# Side-chain changes in a nanobody designed against YgiN

The target is the quinol monooxygenase YgiN from Bacteroidota.

Target sequence: MNTPLYVFAKFHCQADKVKEMKALLQEFITETLANEEGCITYTYLQSTEDETLFTSLEIWQNSEVEAAHWEMEHMKRLLAKLPEVADGDAEITKYTRA

Starting nanobody, numbered sequentially along the chain: QVQLVESGGGLVQAGDSLRLSCAASGRTSSIMEMAWFRQAPGKEREFVAAIIWPSDYTYYADSVRGRFTISKDNAKNTVNLRMNSLKSEDTAIYYCAAARKISLNYGGDESSYDYWGQGTQVTVSS

This is the structural model for those sequences.
Amino acid sequence: MNTPLYVFAKFHCQADKVKEMKALLQEFITETLANEEGCITYTYLQSTEDETLFTSLEIWQNSEVEAAHWEMEHMKRLLAKLPEVADGDAEITKYTRA
Amino acid sequence: QVQLVESGGGLVQAGDSLRLSCAASGRTSSIMEMAWFRQAPGKEREFVAAIIWPSDYTYYADSVRGRFTISKDNAKNTVNLRMNSLKSEDTAIYYCAAARKISLNYGGDESSYDYWGQGTQVTVSS
């Protein structure tokens, strides 16, 4: 049975790198939607209170396709760029519908 | 709560290889990243290697890159450190660590890790 998985990755960018982070996040969106069949929704949101704070908003058909997402070549390439713009760690939380 | 137990430490000669293992138990589904740190006598604990759990993405301290390999075994909830071409400078207590967060700068910041093992001694004699 397919059980959709909802995922949020919360993180900050460096204070002077907001524009660069947004550009990099757009690459994540474009590549994920173009290459990952099991991805239902994949986008990033910016906090209205703190411009350096972001979260992903992800919906996957099931946990298996979400796990495969991490192994994709575009993910490996784009994750390697994160140190130039990110500040700190990403907090990942996962949910299923209540 | 997550518990981490290291194994595989010991006394070896320079140039030898050694494999460390770290078994995780408890609420392991919360683990997003695992790492090895080490502390030599009289020094601060330093980062060695990490693996981002979902992706198998790995990163290393410069001093061990090319000689050490971190890997995981999902079925056993273990992370391994294969150490080749050991040097006397690698002598240290090696600690396994786990985090509920994923590093985005790959800097190996010790404060990012929530759970720690008790450590295993590695001694490299010349």

All structures and binding outcomes here are computed, not measured.

## 1. I102V

**Problem.** Binder Ile102, in CDR3, packs against target Trp70 and Ile92 and forms a backbone hydrogen bond with Ala90. Does I102V improve predicted binding over the starting design, our baseline?

**Solution.** No, predicted binding is worse. The candidate has no reliable pose. Valine is one carbon shorter and may underfill this hydrophobic site.

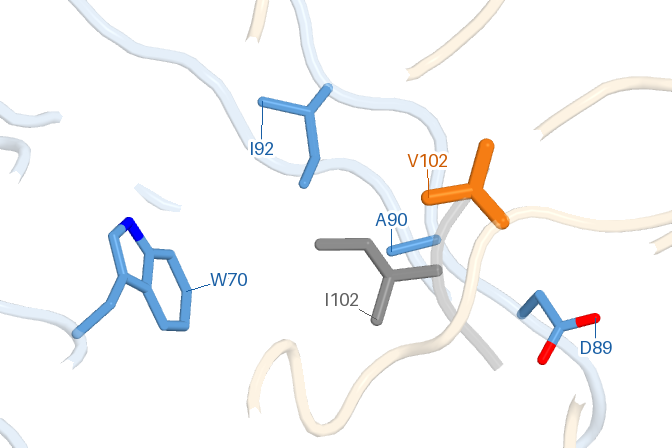
I102V near target Trp70, Ala90 and Ile92, with the old side chain gray, the new one orange and target residues blue. Here and below, any dashes link polar atoms that lie close in one sampled model; the text counts only contacts that most of the models share.

## 2. S55D

**Problem.** Binder Ser55, in CDR2, rests against target Trp70. Would S55D make modelled binding worse or better?

**Solution.** Worse, and the candidate cannot be placed with confidence. A carboxylate probably fits poorly beside an aromatic ring and the target's acidic Glu71.

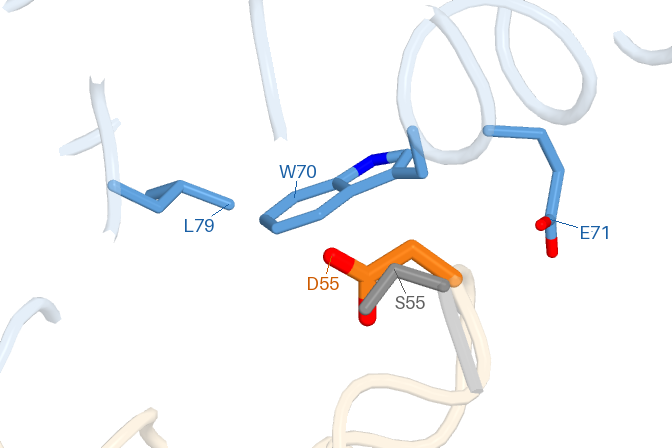
S55D laid onto the earlier design's pose, with target Trp70, Glu71 and Leu79.

## 3. M32Y

**Problem.** Binder Met32, in CDR1, packs against target Ile92. What outcome is expected for M32Y?

**Solution.** Predicted binding is greatly improved, and this candidate becomes the baseline. Tyr32 keeps the Ile92 contact, reaches target Trp70 and hydrogen-bonds to Lys94. Its ring probably covers the hydrophobic patch while its hydroxyl serves the polar edge.

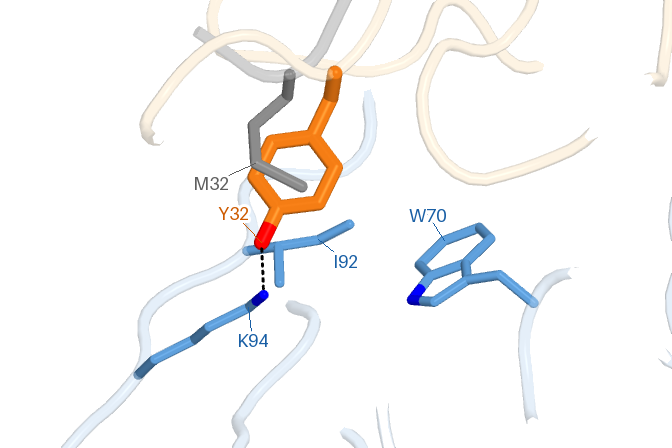
M32Y with target Trp70, Ile92 and Lys94.

## 4. S103L

**Problem.** Binder Ser103, in CDR3, only grazes target loop residues Gly88 and Asp89. Does predicted binding improve with S103L?

**Solution.** No, it declines. Leucine makes the same marginal contact. The contacts do not explain the decline, though a hydrophobic group may be unwelcome beside this polar loop.

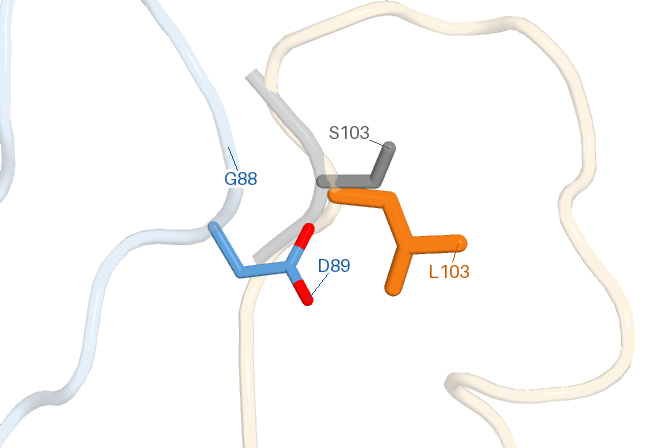
S103L with target Gly88 and Asp89.

## 5. Y57I

**Problem.** Binder Tyr57, in CDR2, lies against Leu79 and Ala80 on a target helix. Does Y57I raise predicted binding?

**Solution.** No, it lowers it. Ile57 keeps only Leu79, and binder Tyr106 stops packing on that residue. A smaller, branched side chain seems to cover the helix less well than a ring.

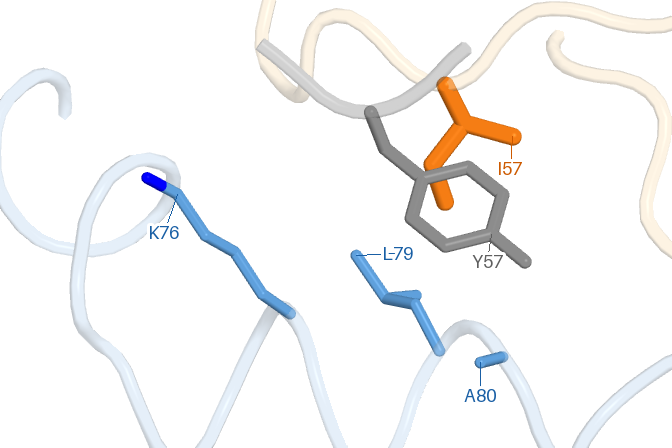
Y57I with target Lys76, Leu79 and Ala80.

## 6. K101R

**Problem.** Binder Lys101, in CDR3, packs against target Asp89 and Glu91, forming a salt bridge with Glu91. Would K101R make modelled binding worse or better?

**Solution.** Neither: it is about the same, and the baseline keeps lysine. Arginine touches the same residues but shifts the salt bridge to Asp89. Either positive side chain appears to suit this acidic patch.

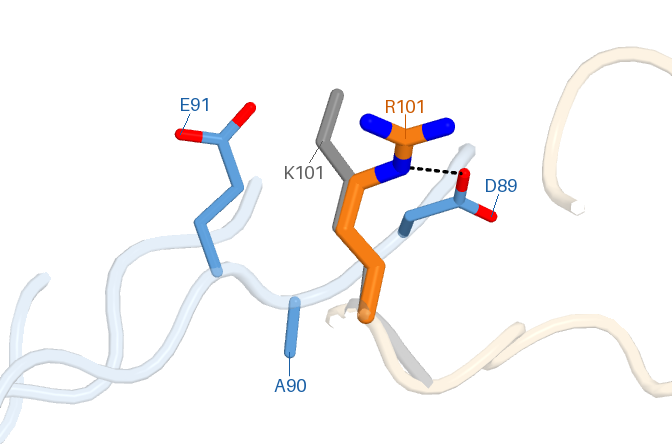
K101R with target Asp89, Ala90 and Glu91.

## 7. D56W

**Problem.** Binder Asp56, in CDR2, just brushes target Lys76. How is D56W expected to compare with the baseline?

**Solution.** Binding is likely impaired. Trp56 packs against target Glu71 and hydrogen-bonds to it, so the new contacts do not account for the result. A large ring may be costly at this charged margin.

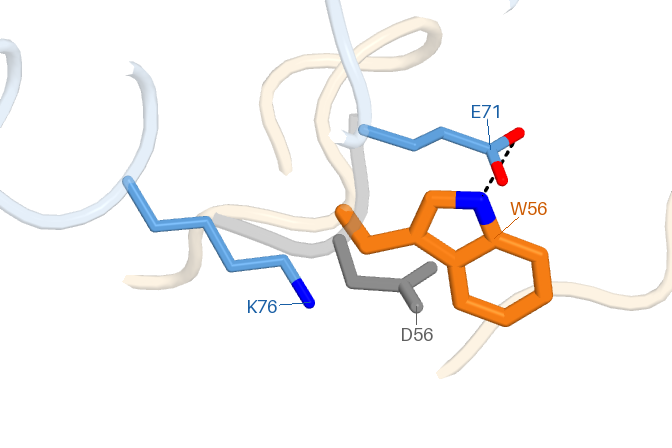
D56W with target Glu71 and Lys76.

## 8. P54I

**Problem.** Binder Pro54, in CDR2, sits against target Trp70. Does the P54I version show improved predicted binding?

**Solution.** No, it declines sharply. Isoleucine still touches Trp70, but binder Tyr106 loses its packing on target Leu79. Proline restricts the backbone and may hold CDR2 in a shape that seats the wider interface.

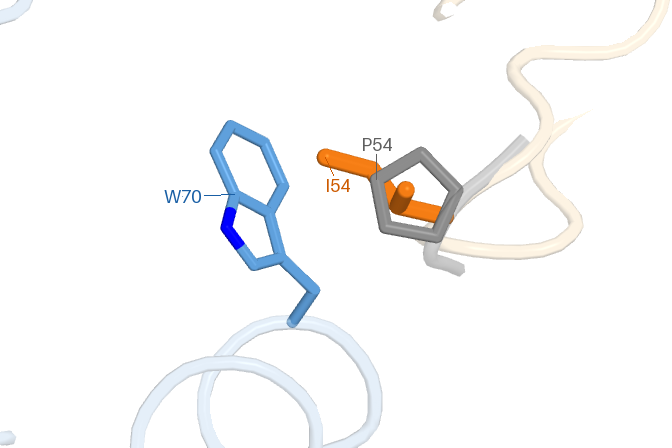
P54I with target Trp70.

## 9. Y57R

**Problem.** Binder Tyr57 covers target Leu79 and Ala80. Does Y57R strengthen predicted binding?

**Solution.** No, it weakens it greatly. Arg57 hydrogen-bonds to the Leu79 backbone and packs on target Pro83. Meanwhile, binder Tyr106 loses both its hydrogen bond and its packing with Leu79, and binder Ser55 leaves Trp70. Arginine seems to compete with Tyr106 while giving up the ring's coverage.

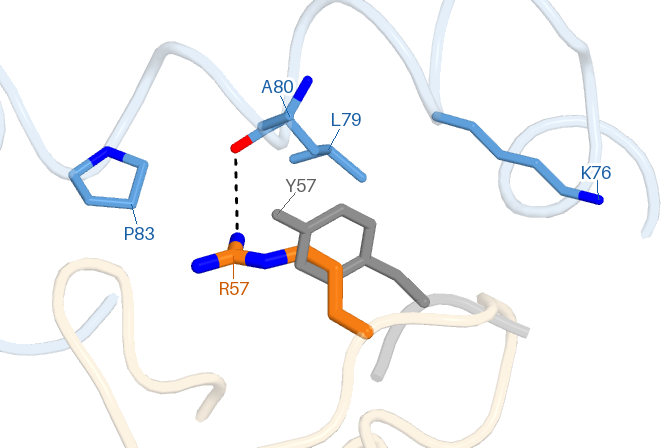
Y57R with target Lys76, Leu79, Ala80 and Pro83.

## 10. Y32S

**Problem.** Binder Tyr32 packs against target Trp70 and Ile92 and hydrogen-bonds to Lys94. Would Y32S make modelled binding worse or better?

**Solution.** Far worse, with no dependable pose. Serine retains a hydroxyl but is probably too short to reach Lys94 or cover the hydrophobic patch.

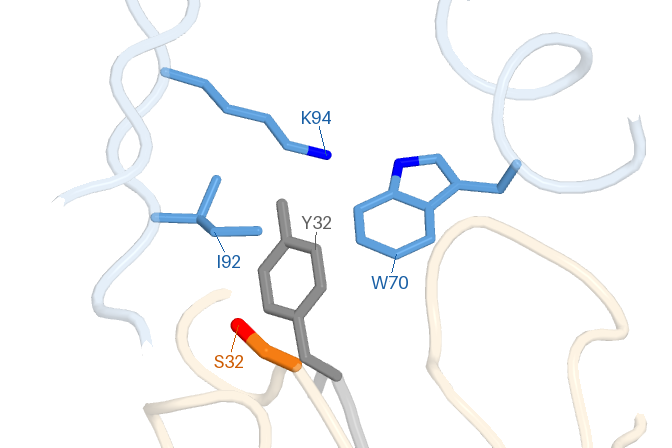
Y32S with target Trp70, Ile92 and Lys94.

## 11. S103N

**Problem.** Binder Ser103 lightly touches target Gly88 and Asp89. What is the expected effect of S103N?

**Solution.** Binding is likely improved, and the change joins M32Y in the baseline. Asn103 itself still makes little contact. However, binder Asn105 gains hydrogen bonds to the backbone of target Ala86 and Gly88, while binder Leu104 stops packing on Asp89. The benefit may be indirect, with asparagine favoring a CDR3 shape that serine and leucine do not.

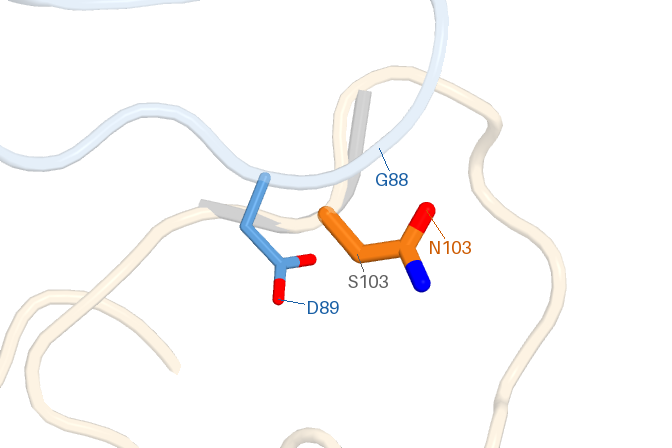
S103N with target Gly88 and Asp89.

## 12. L104I

**Problem.** Binder Leu104, in CDR3, packs among target Phe11, Ala86 and Ala90 and forms a backbone hydrogen bond with Gly88. Does predicted binding improve with L104I?

**Solution.** No, it falls steeply. Isoleucine keeps those contacts and adds target Leu82, but binder Asn105 loses its hydrogen bonds to Ala86 and Gly88. Branching closer to the backbone may distort the loop.

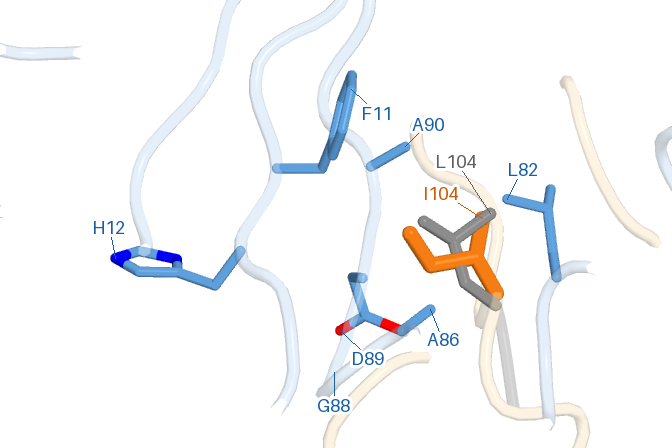
L104I with target Phe11, Leu82, Ala86, Gly88 and Ala90.

## 13. S55A

**Problem.** Binder Ser55 lies against target Trp70. Does S55A raise predicted binding?

**Solution.** Yes, it goes up, and this candidate becomes the baseline. Ala55 keeps the Trp70 contact and its backbone hydrogen-bonds to target Lys76, although binder Tyr57 loses Ala80. A small nonpolar group probably suits the tryptophan better than serine's hydroxyl or aspartate's charge.

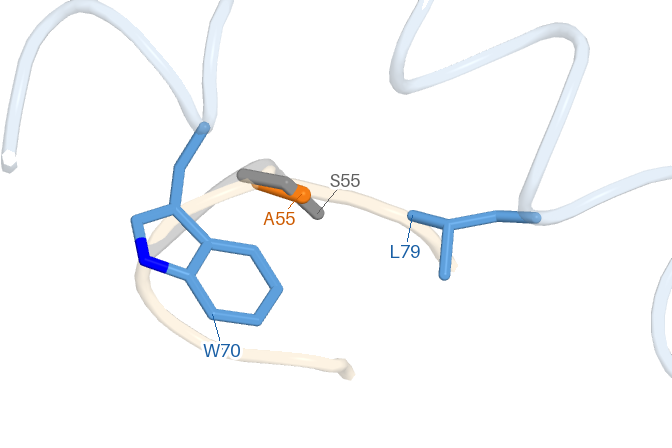
S55A with target Trp70 and Leu79.

## 14. Y32A

**Problem.** Binder Tyr32 spans target Trp70, Ile92 and Lys94. Would Y32A make modelled binding worse or better?

**Solution.** Far worse. Ala32 makes no lasting target contact, and binder Ala55 loses its bond to Lys76. Binder Lys101 now packs on target Ala90, and binder Asn105 hydrogen-bonds to the Pro83 backbone, but these gains apparently cannot replace the ring.

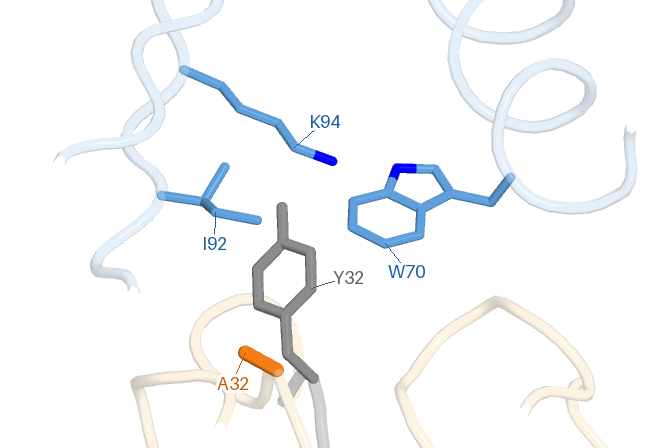
Y32A with target Trp70, Ile92 and Lys94.

## 15. I52M

**Problem.** Binder Ile52, in CDR2, packs against target Leu79 in the baseline. What outcome is expected for I52M?

**Solution.** Binding is likely much impaired. Methionine touches target Trp70 as well as Leu79, but binder Tyr57 shifts from Leu79 to Ala80, and binder Ala55 loses its bond to Lys76. The longer, more flexible side chain may displace its neighbors.

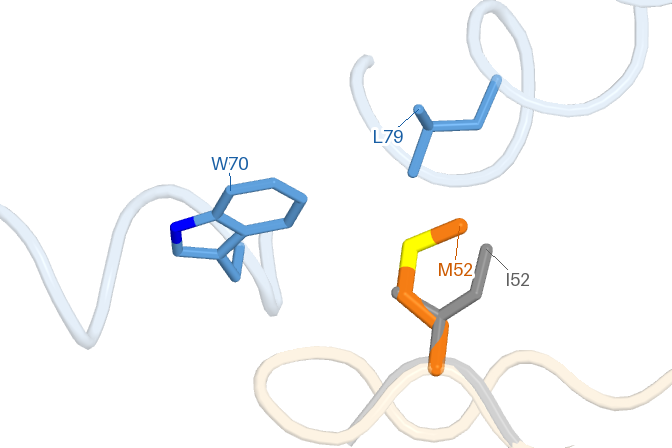
I52M with target Trp70 and Leu79.

## 16. P54R

**Problem.** Binder Pro54 rests on target Trp70. Does the P54R version show improved predicted binding?

**Solution.** No, it declines. Arginine keeps the Trp70 contact and forms a salt bridge with target Glu66, but also approaches the positively charged Lys94. Repulsion may offset the bridge, and, as with isoleucine, proline's backbone restraint is gone.

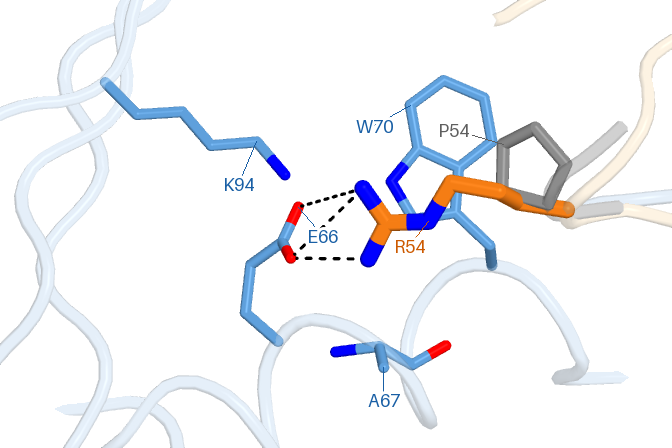
P54R with target Glu66, Ala67, Trp70 and Lys94.

## 17. Y57N

**Problem.** Binder Tyr57 now packs against target Leu79 alone. Does Y57N strengthen predicted binding?

**Solution.** No, it weakens it greatly. Asn57 leaves Leu79 to pack on target Lys76 and hydrogen-bond to its backbone. Binder Ala55 loses its own bond to Lys76, while binder Leu104 regains Asp89. As with arginine, a polar contact seems a poor trade for covering Leu79.

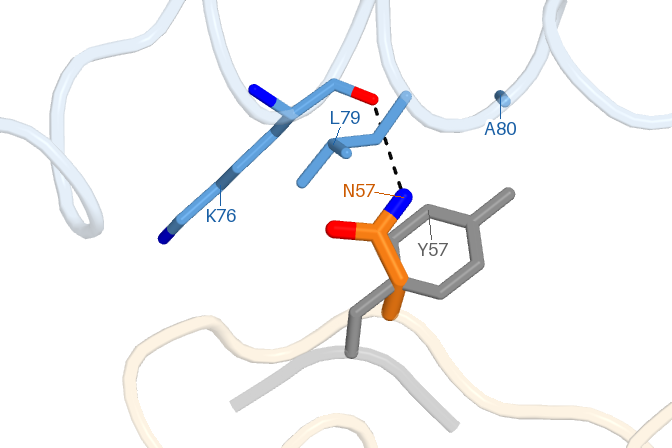
Y57N with target Lys76, Leu79 and Ala80.

## 18. Y32W

**Problem.** Binder Tyr32 sets its ring against target Trp70 and Ile92 and hydrogen-bonds to Lys94. Would Y32W make modelled binding worse or better?

**Solution.** Worse, though less drastically than serine or alanine. Tryptophan packs against all these residues but loses the hydrogen bond. Binder Tyr57 regains target Ala80, and binder Asn103 hydrogen-bonds to Asp89. Aromatic bulk seems to supply only part of what tyrosine offers.

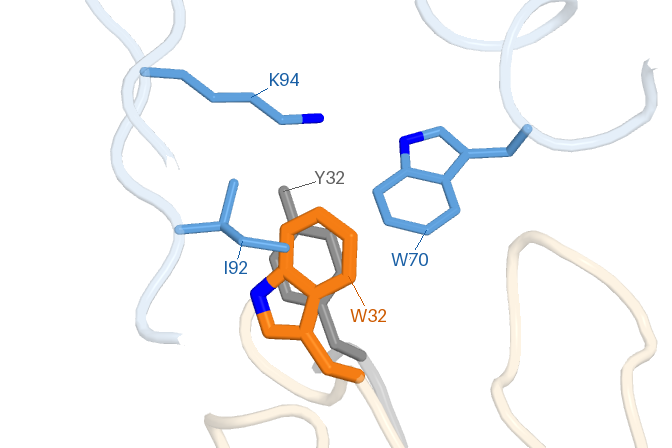
Y32W with target Trp70, Ile92 and Lys94.

## The best design

The best candidate is M32Y+S55A+S103N. It is predicted to bind far better than the starting nanobody, and its interface is modelled with confidence.

Final sequence: QVQLVESGGGLVQAGDSLRLSCAASGRTSSIYEMAWFRQAPGKEREFVAAIIWPADYTYYADSVRGRFTISKDNAKNTVNLRMNSLKSEDTAIYYCAAARKINLNYGGDESSYDYWGQGTQVTVSS

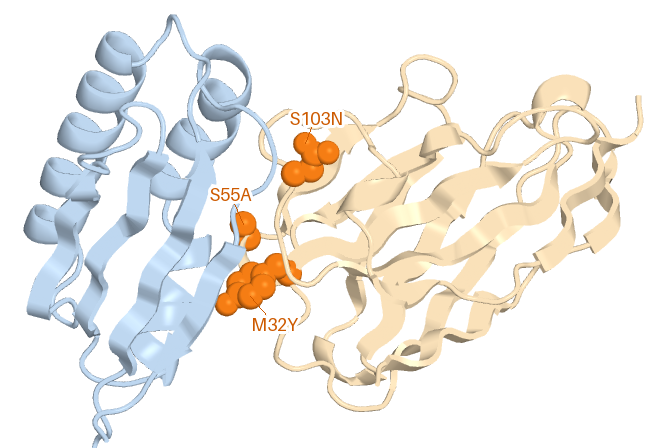
The whole final complex, with the target pale blue, the binder pale orange and side chains that differ from the start as orange spheres.

## What this target wants from a binder

Around target Trp70 and Ile92, the predictions favor closely fitted hydrophobic side chains: tyrosine at binder position 32, which also hydrogen-bonds to Lys94, isoleucine at 102, proline at 54 and alanine at 55. On the target helix bearing Leu79, they favor keeping binder Ile52 and Tyr57, with Tyr106 left undisturbed.

Along the target's Ala86 to Ala90 loop, they favor leucine at binder position 104, reaching Phe11, and asparagine at 103, which seems to help binder Asn105 bond to the target backbone. Lysine and arginine at binder position 101 do about equally well against the acidic Asp89 and Glu91.

The predictions disfavor shrinking binder residues 32 or 102, replacing Pro54, and putting aspartate at 55, tryptophan at 56, arginine or asparagine at 57, or leucine at 103. Even conservative changes such as L104I and I52M are predicted to be costly: each adds a contact of its own while its neighbors lose hydrogen bonds.